The binder covered a largely hydrophobic patch on a nuclear transport factor 2 family protein from Nocardiopsis alba, where a helix, several strands and their neighbouring loops came together. Every structure and effect described here was computed by a model, and none was measured.

Target sequence: MVVRMNGETAASAVAGFISIWNERDPKARRAAGERVLAPNVVYVDPEISAEGLAAFDAYVDTWQRSFPGMNFHFKEVRAHHDLVHFEWGFGRPGGEVVAEGWDAMTLGDQGIARVYGFFA

Starting binder, a 64-residue minibinder: NKATEDFFKKIARKYFSPDDAKELIALIDAGDTEGQIALLKKILAGSDNIVTRTLTRPMIAYLQ

The two are predicted to dock like this:
């Protein structure tokens, strides 16, 4: 991602971030993370705190293996300066949303730098 | 699936009461899917903890 700090890329950054959670091929998922996330990304939600690409990728892998067939979606992307906020949902495609919440992210020069997740 | 079962047990140990965790683990080990659903619905209905509620809903959905 070349232009990670401007508002035009906020929606693209969210789409890229969510795509990592929905990519089940381990090599492709890791490559997506490397394109989207800063090398020293910090991801925090109510369940885990992960520092760096490897820790984040391992957490995503755990979620994907634990809930086969369930994917994330997003909406209501809002941004100002380097801050991005969006709503997400989780469930089987075409099925009931069975978990939802919000993330706040900061965009840095090398990708998404910080992600702070909240459960609804 | 083994990964799903390990995750359910981890979540139960971390967020459920000791009695509920013990019961869920026993139901998982016994392969009792209907028992797991019933227990998880009871936990969901009785919990005000947002992490517990958020994680229990997809667990129920996976089993159904």
């Amino acid at each position: 991602m070349v232009v990670r700090m401007n508002g035009e890329t906020a929606a693209s950054a969210v789409a890229g971030f969510i795509s990592i959670w929905n990519e089940r091929d381990p090599k492709a998922r890791r490559a997506a993370g490397e394109r989207v996330l800063a090398p020293n990304v910090v991801y925090v939600d109510p369940e885990i705190s992960a520092e760096g690409l490897a820790a984040f990728d391992a957490y995503v892998d755990t979620w994907q293996r634990s809930f086969p067939g369930m994917n994330f979606h997003f909406k209501e992307v809002r941004a100002h300066h380097d801050l991005v906020h969006f709503e997400w949902g989780f469930g089987r495609p075409g099925g009931e949303v069975v978990a939802e919440g919000w993330d706040a992210m900061t965009l840095g020069d090398q990708g998404i730098a910080r992600v702070y997740g909240f459960f609804a | 699936n083994k990964a799903t079962e390990d995750f359910f047990k981890k979540i139960a140990r971390k967020y459920f009461s000791p009695d509920d965790a013990k019961e869920l683990i026993a139901l998982i080990d016994a392969g009792d899917t209907e028992g797991q659903i019933a227990l998880l619905k009871k936990i969901l209905a009785g919990s005000d903890n947002i992490v517990t509620r958020t994680l229990t809903r997809p667990m129920i959905a996976y089993l159904q």

The binder's first helix lay along the target's Arg65, Ser66 and Phe67 and reached Glu47. Its fourth helix covered the target's Trp63, Phe67, Phe90, Val98 and Phe119. Each mutant was compared with the current lead, initially this starting design.

The first mutant combined N1E and T4L. Asn1 grazed the target's Arg65 and Pro68, while Thr4 rested on target Ser66 and hydrogen-bonded to its backbone. With both edits, the complex was predicted to form far less readily. No reliable pose emerged. Leucine cannot supply threonine's hydroxyl, which may have mattered, but the two edits were never separated.

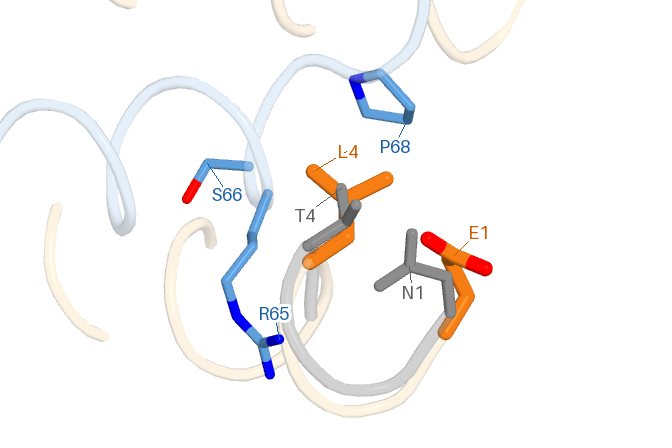
T4L and N1E near target Arg65, Ser66 and Pro68, with old side chains gray, new ones orange and target residues blue. Here and below, any dashes link polar atoms that lie close in one sampled model; the description keeps to bonds found in a majority of the models.

Next came K14W with L55E. Lys14 made a salt bridge and a hydrogen bond to the target's Glu47, and Leu55 leaned on target Trp63. Bearing these substitutions, the binder was expected to bind much less strongly. The model could not place it with confidence. Removing a positive charge and adding a negative one near an acidic residue were both plausible causes.

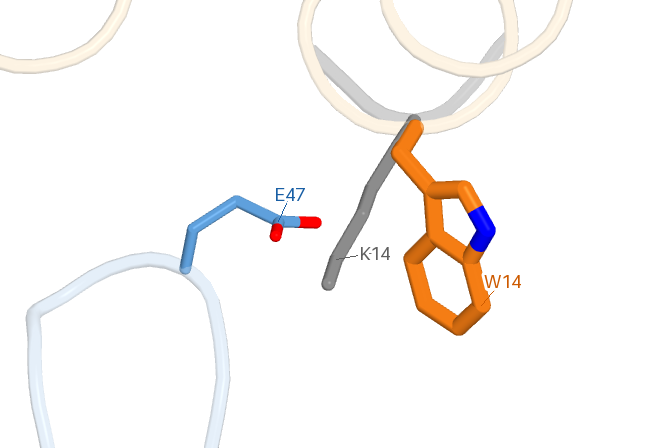
K14W beside target Glu47, with the mutant laid onto the earlier pose.

Y62F removed the hydroxyl from a fourth-helix tyrosine that sat against the target's Pro68. The prediction was looser binding. Phenylalanine still touched Pro68, added target Phe67 and made a backbone hydrogen bond to target Arg92, so the contacts did not explain the loss.

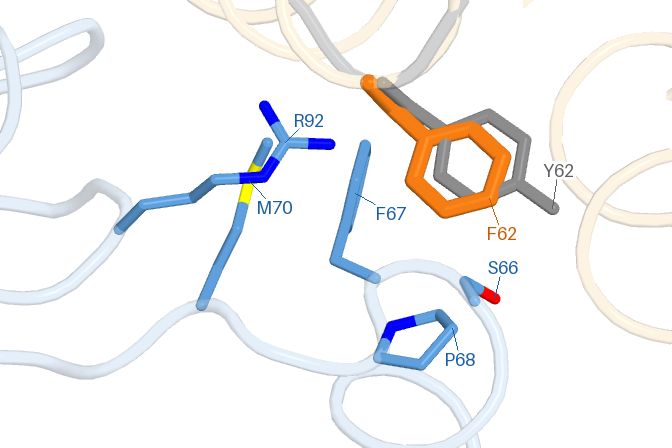
Y62F among target Phe67, Pro68, Met70 and Arg92.

A3K lengthened a first-helix alanine that touched the target's Arg65. Against the current lead, it likely lost heavily on predicted binding. There was no dependable pose to inspect, but a lysine so near an arginine could have been repelled.

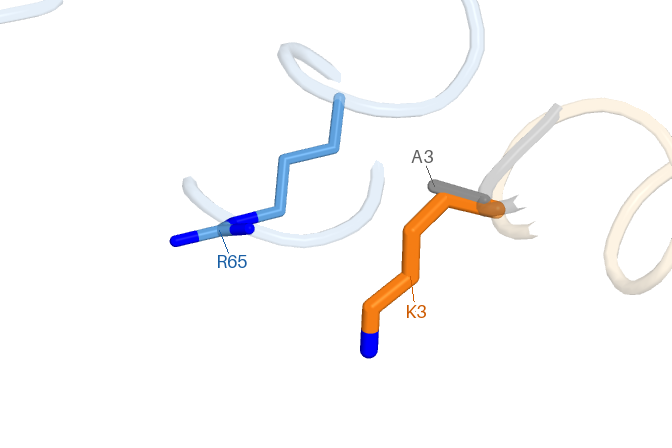
A3K next to target Arg65.

R57Y replaced a fourth-helix arginine that lay on target Val98 and hydrogen-bonded to the backbone of target Val97 and Val98. In the model, it sharply reduced binding. The pose became uncertain, perhaps because a rigid ring suited this strand less well than a flexible, positively charged chain.

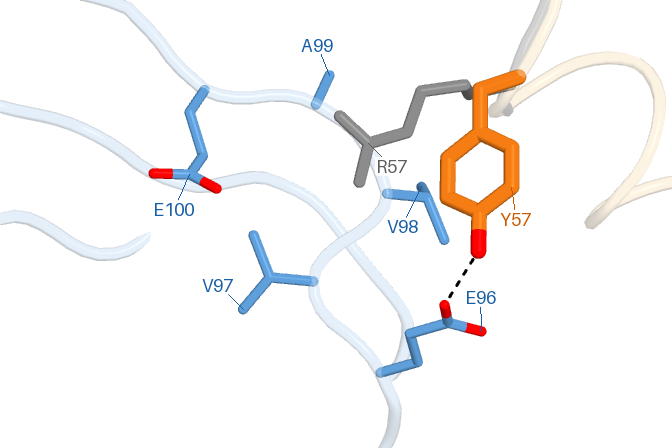
R57Y beside the target stretch from Glu96 to Glu100.

P58V changed a fourth-helix proline nestled among the target's Phe67, Phe90, Val98 and Ala99. The complex was predicted to form more readily. Valine kept the two phenylalanine contacts, while binder Val51 gained target Pro46 and binder Tyr62 gained a backbone bond to target Arg92. Valine may have let the helix settle differently while keeping this spot hydrophobic. This mutant became the current lead.

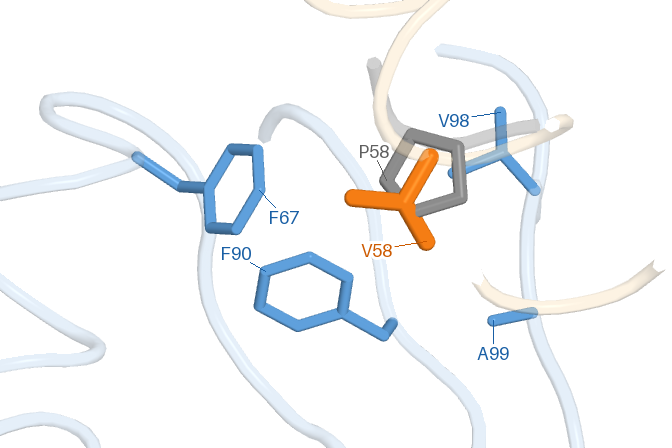
P58V among target Phe67, Phe90, Val98 and Ala99.

F7E and L55K then put charges at two hydrophobic positions. Phe7 touched the target's Trp63, Ser66 and Phe67, and Leu55 touched its Trp63 and Phe119. The double mutant was expected to bind more strongly. Glu7 formed a salt bridge with target Arg65, and Lys55 formed one with target Glu47 while still lying against Trp63. Binder Thr4 moved its hydrogen bond to the Arg65 backbone. Matching the charges around the patch probably helped, though neither edit could be credited alone. Both were carried forward.

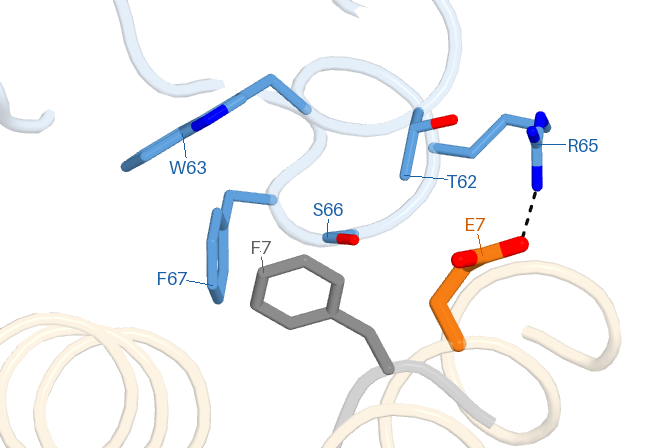
F7E near target Trp63, Arg65, Ser66 and Phe67.

Y62A removed the ring that rested on the target's Pro68. The model showed steady binding. Alanine lost that contact but kept the bond to target Arg92, which used the binder's backbone and so needed no ring. The current lead stayed in place.

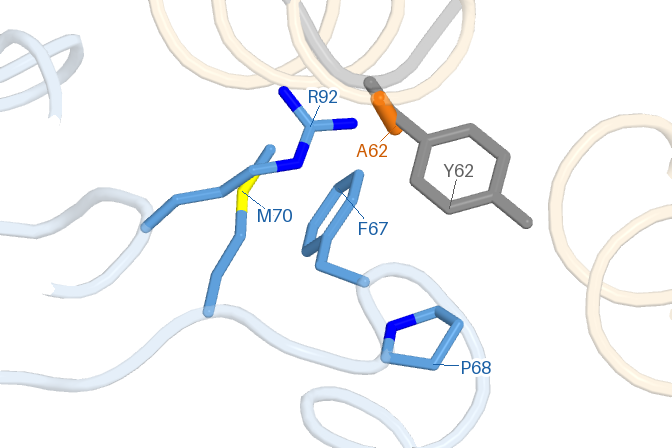
Y62A near target Phe67, Pro68, Met70 and Arg92.

R57K altered an arginine that by now only brushed the target's Val98 and Ala120. It likely tied on predicted binding and was not kept. Lysine made the same faint contacts, suggesting that either long, basic side chain would serve.

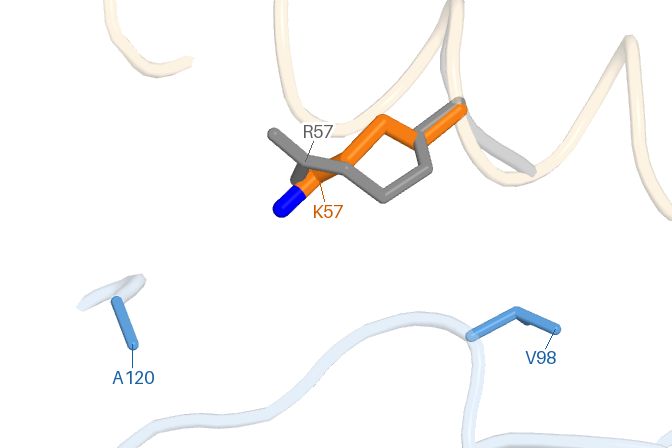
R57K near target Val98 and Ala120.

E23R reversed a charge on the second helix, at a position with no lasting target contact. It left modelled binding as it was. The arginine found no partner either, presumably being too far away, and was not adopted.

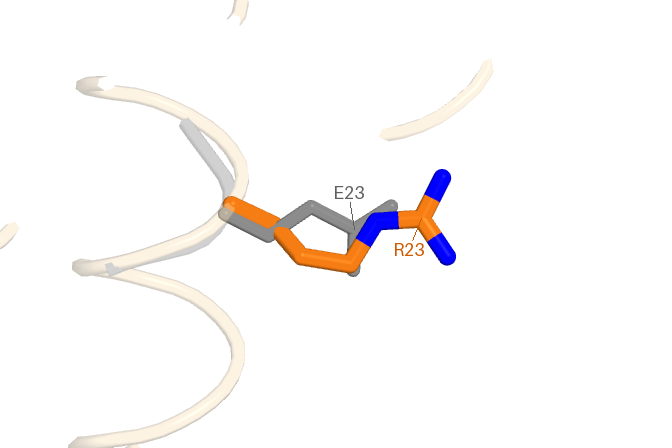
E23R, with no target residue close enough to be drawn.

M59N swapped out a fourth-helix methionine that pressed against the target's Phe67. The complex was predicted to form much less readily. Asparagine scarcely reached the ring, and binder Thr4 lost its hydrogen bond to target Arg65. A short, polar side chain was probably a poor cover for an aromatic surface.

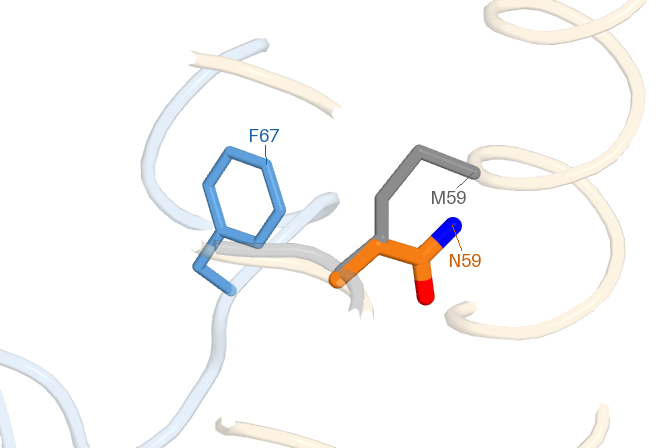
M59N beside target Phe67.

F8W enlarged a first-helix ring that also lay on the target's Phe67. Bearing it, the binder was expected to bind more strongly. Tryptophan kept that contact and added a hydrogen bond to the backbone of target Ser66, while binder Tyr62 gained target Phe67 and Met70. The indole likely helped by offering both an aromatic face and an NH donor. This mutant became the current lead.

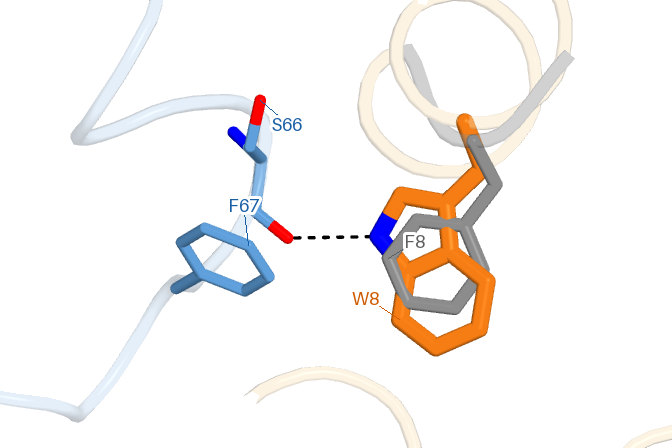
F8W against target Ser66 and Phe67.

Y62D put an acid in place of the tyrosine, which now touched the target's Phe67, Pro68 and Met70. The prediction was far looser binding. Aspartate formed a salt bridge with target Arg92, but the pose shifted and binder Thr4 and Glu7 lost contacts with target Arg65. Since alanine had been tolerated, the charge was a likelier culprit than the missing ring.

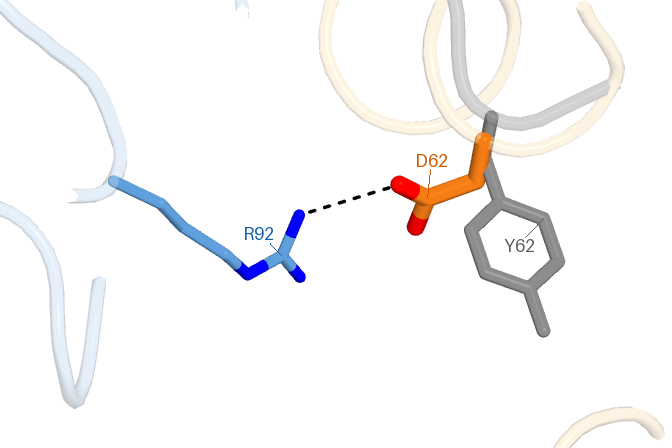
Y62D and target Arg92, with the old binder laid onto the new pose.

K55Y was paired with Y62A. Lys55 bridged to the target's Glu47 and lay on its Trp63, while Tyr62 covered its Phe67, Pro68 and Met70. The pair likely tied with the current lead on predicted binding and was not kept. Tyr55 hydrogen-bonded to Glu47 and touched Trp63 and Phe67, and Ala62 retained only the backbone bond. Tyrosine seemed able to play lysine's part-polar, part-hydrophobic role, although opposing effects could have cancelled.

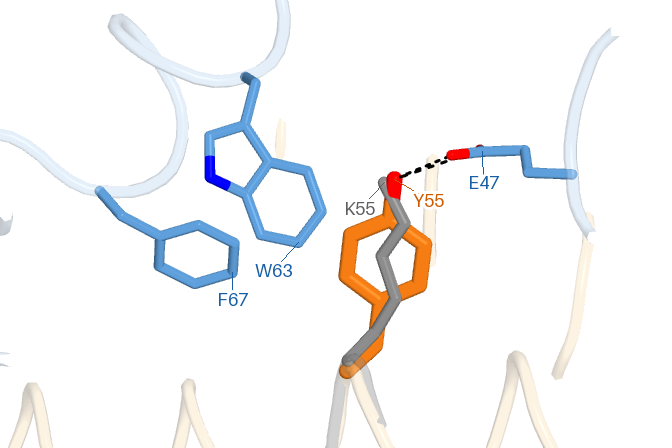
K55Y among target Glu47, Trp63 and Phe67.

V58I added a carbon to the valine, now surrounded by the target's Phe67, Met70, Phe90 and Val98. It left computed binding essentially as it was, so valine stayed. Isoleucine also reached target Trp63 and Ala99, but binder Trp8, Met59 and Tyr62 all lost contact with Phe67. The extra bulk apparently traded one set of contacts for another.

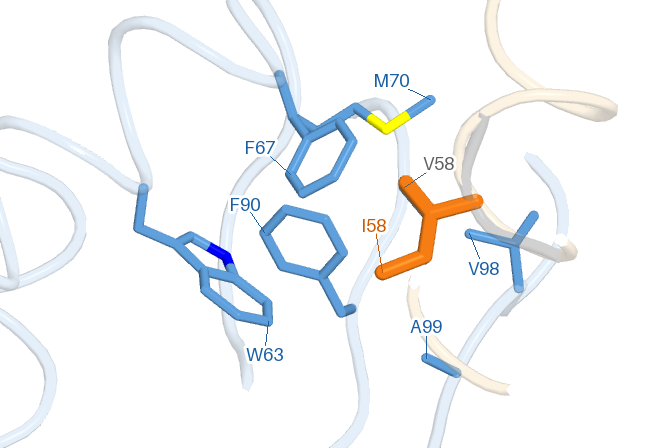
V58I among target Trp63, Phe67, Met70, Phe90, Val98 and Ala99.

N1Q came with Y62F. Asn1 only skimmed the target's Pro68, and Tyr62 still covered its Phe67, Pro68 and Met70. The complex was predicted to form about as readily, and neither edit was kept. Gln1 made no lasting contact, while Phe62 preserved all of tyrosine's. The earlier cost of Y62F may therefore have depended on the surrounding sequence, unless N1Q masked it.

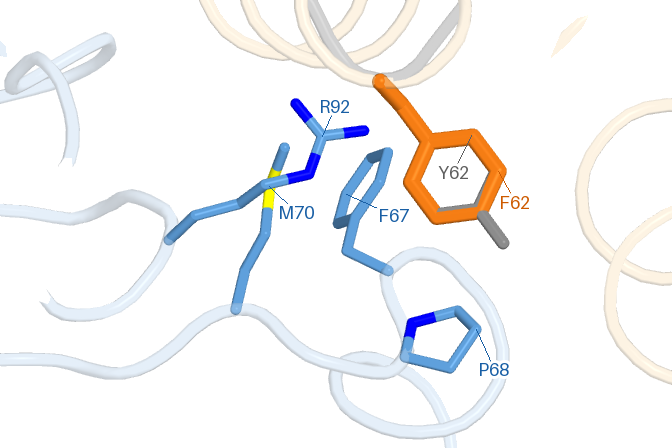
Y62F against target Phe67, Pro68, Met70 and Arg92.

A3D placed an acid where alanine now merely grazed the target's Arg65. The binder was expected to bind with unchanged strength, and alanine stayed. Aspartate formed no salt bridge, perhaps because binder Glu7 already engaged that arginine.

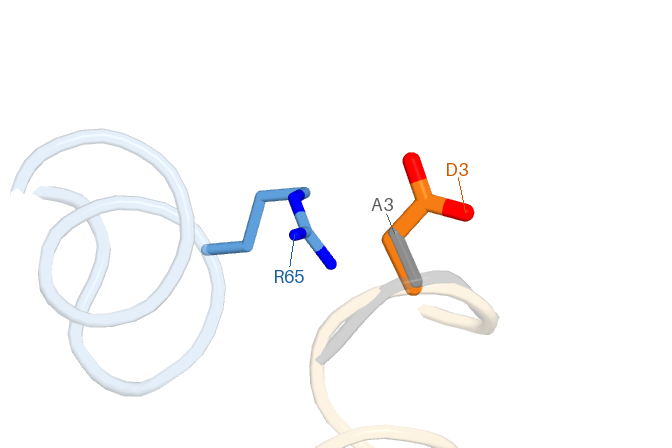
A3D near target Arg65.

V58P restored the original proline in place of the valine that touched target Phe67, Met70, Phe90 and Val98. The model showed steady binding, and the current lead was retained. Proline kept all but Met70, although binder Trp8 and Tyr62 slipped off Phe67. Valine's earlier advantage evidently depended on context and may have faded as other contacts were added.

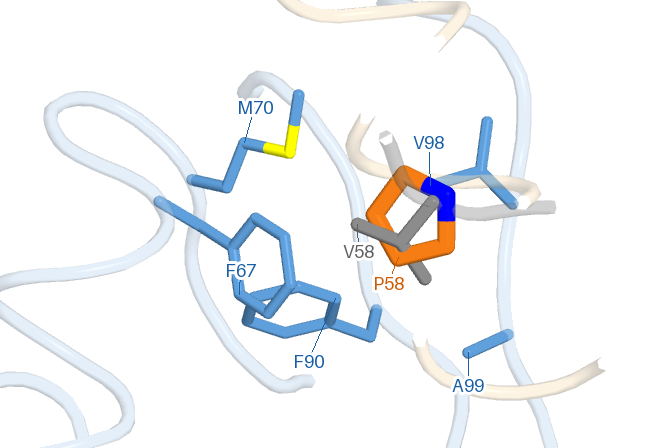
V58P among target Phe67, Met70, Phe90, Val98 and Ala99.

E7K and K55N changed the residues that formed salt bridges with the target's Arg65 and Glu47, respectively. Together they likely lost by a wide margin on predicted binding. No trustworthy pose remained. Lys7 would have faced a like charge and Asn55 could not form a salt bridge, but their separate shares were unknown.

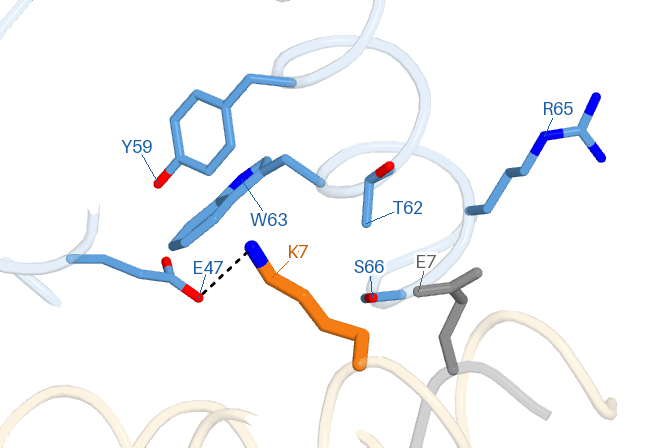
E7K near target Glu47, Trp63, Arg65 and Ser66.

The best design overall carried F7E, F8W, L55K and P58V. It had a confidently modelled interface and was predicted to bind far better than the starting design.

Final binder: NKATEDEWKKIARKYFSPDDAKELIALIDAGDTEGQIALLKKILAGSDNIVTRTKTRVMIAYLQ

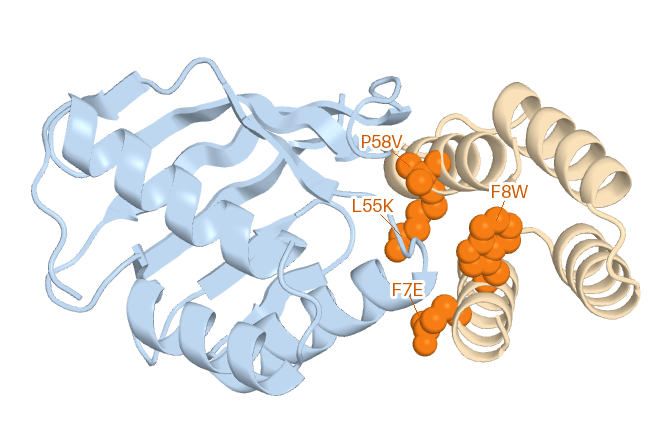
The final complex, with the target pale blue, the binder pale orange and the side chains that differ from the start as orange spheres.

For this target, the predictions favored a hydrophobic centre flanked by complementary charges. Around target Phe67, that meant tryptophan at binder position 8, methionine at 59 and a compact nonpolar residue at 58, where valine, isoleucine and proline ended up comparable. At the edges, they favored glutamate at 7, facing target Arg65, together with lysine at 55, or possibly tyrosine, spanning target Glu47 and Trp63. Thr4 supplied a hydrogen bond to the target's backbone, and Ile50, Val51 and Thr54 covered target Pro46 and Phe119.

The predictions argued against lysine at 3 near target Arg65, tyrosine at 57, asparagine at 59 and aspartate at 62, a position that accepted uncharged side chains in the later leads. Lysine at 7 and glutamate at 55 also looked risky, though each was tried only alongside another edit.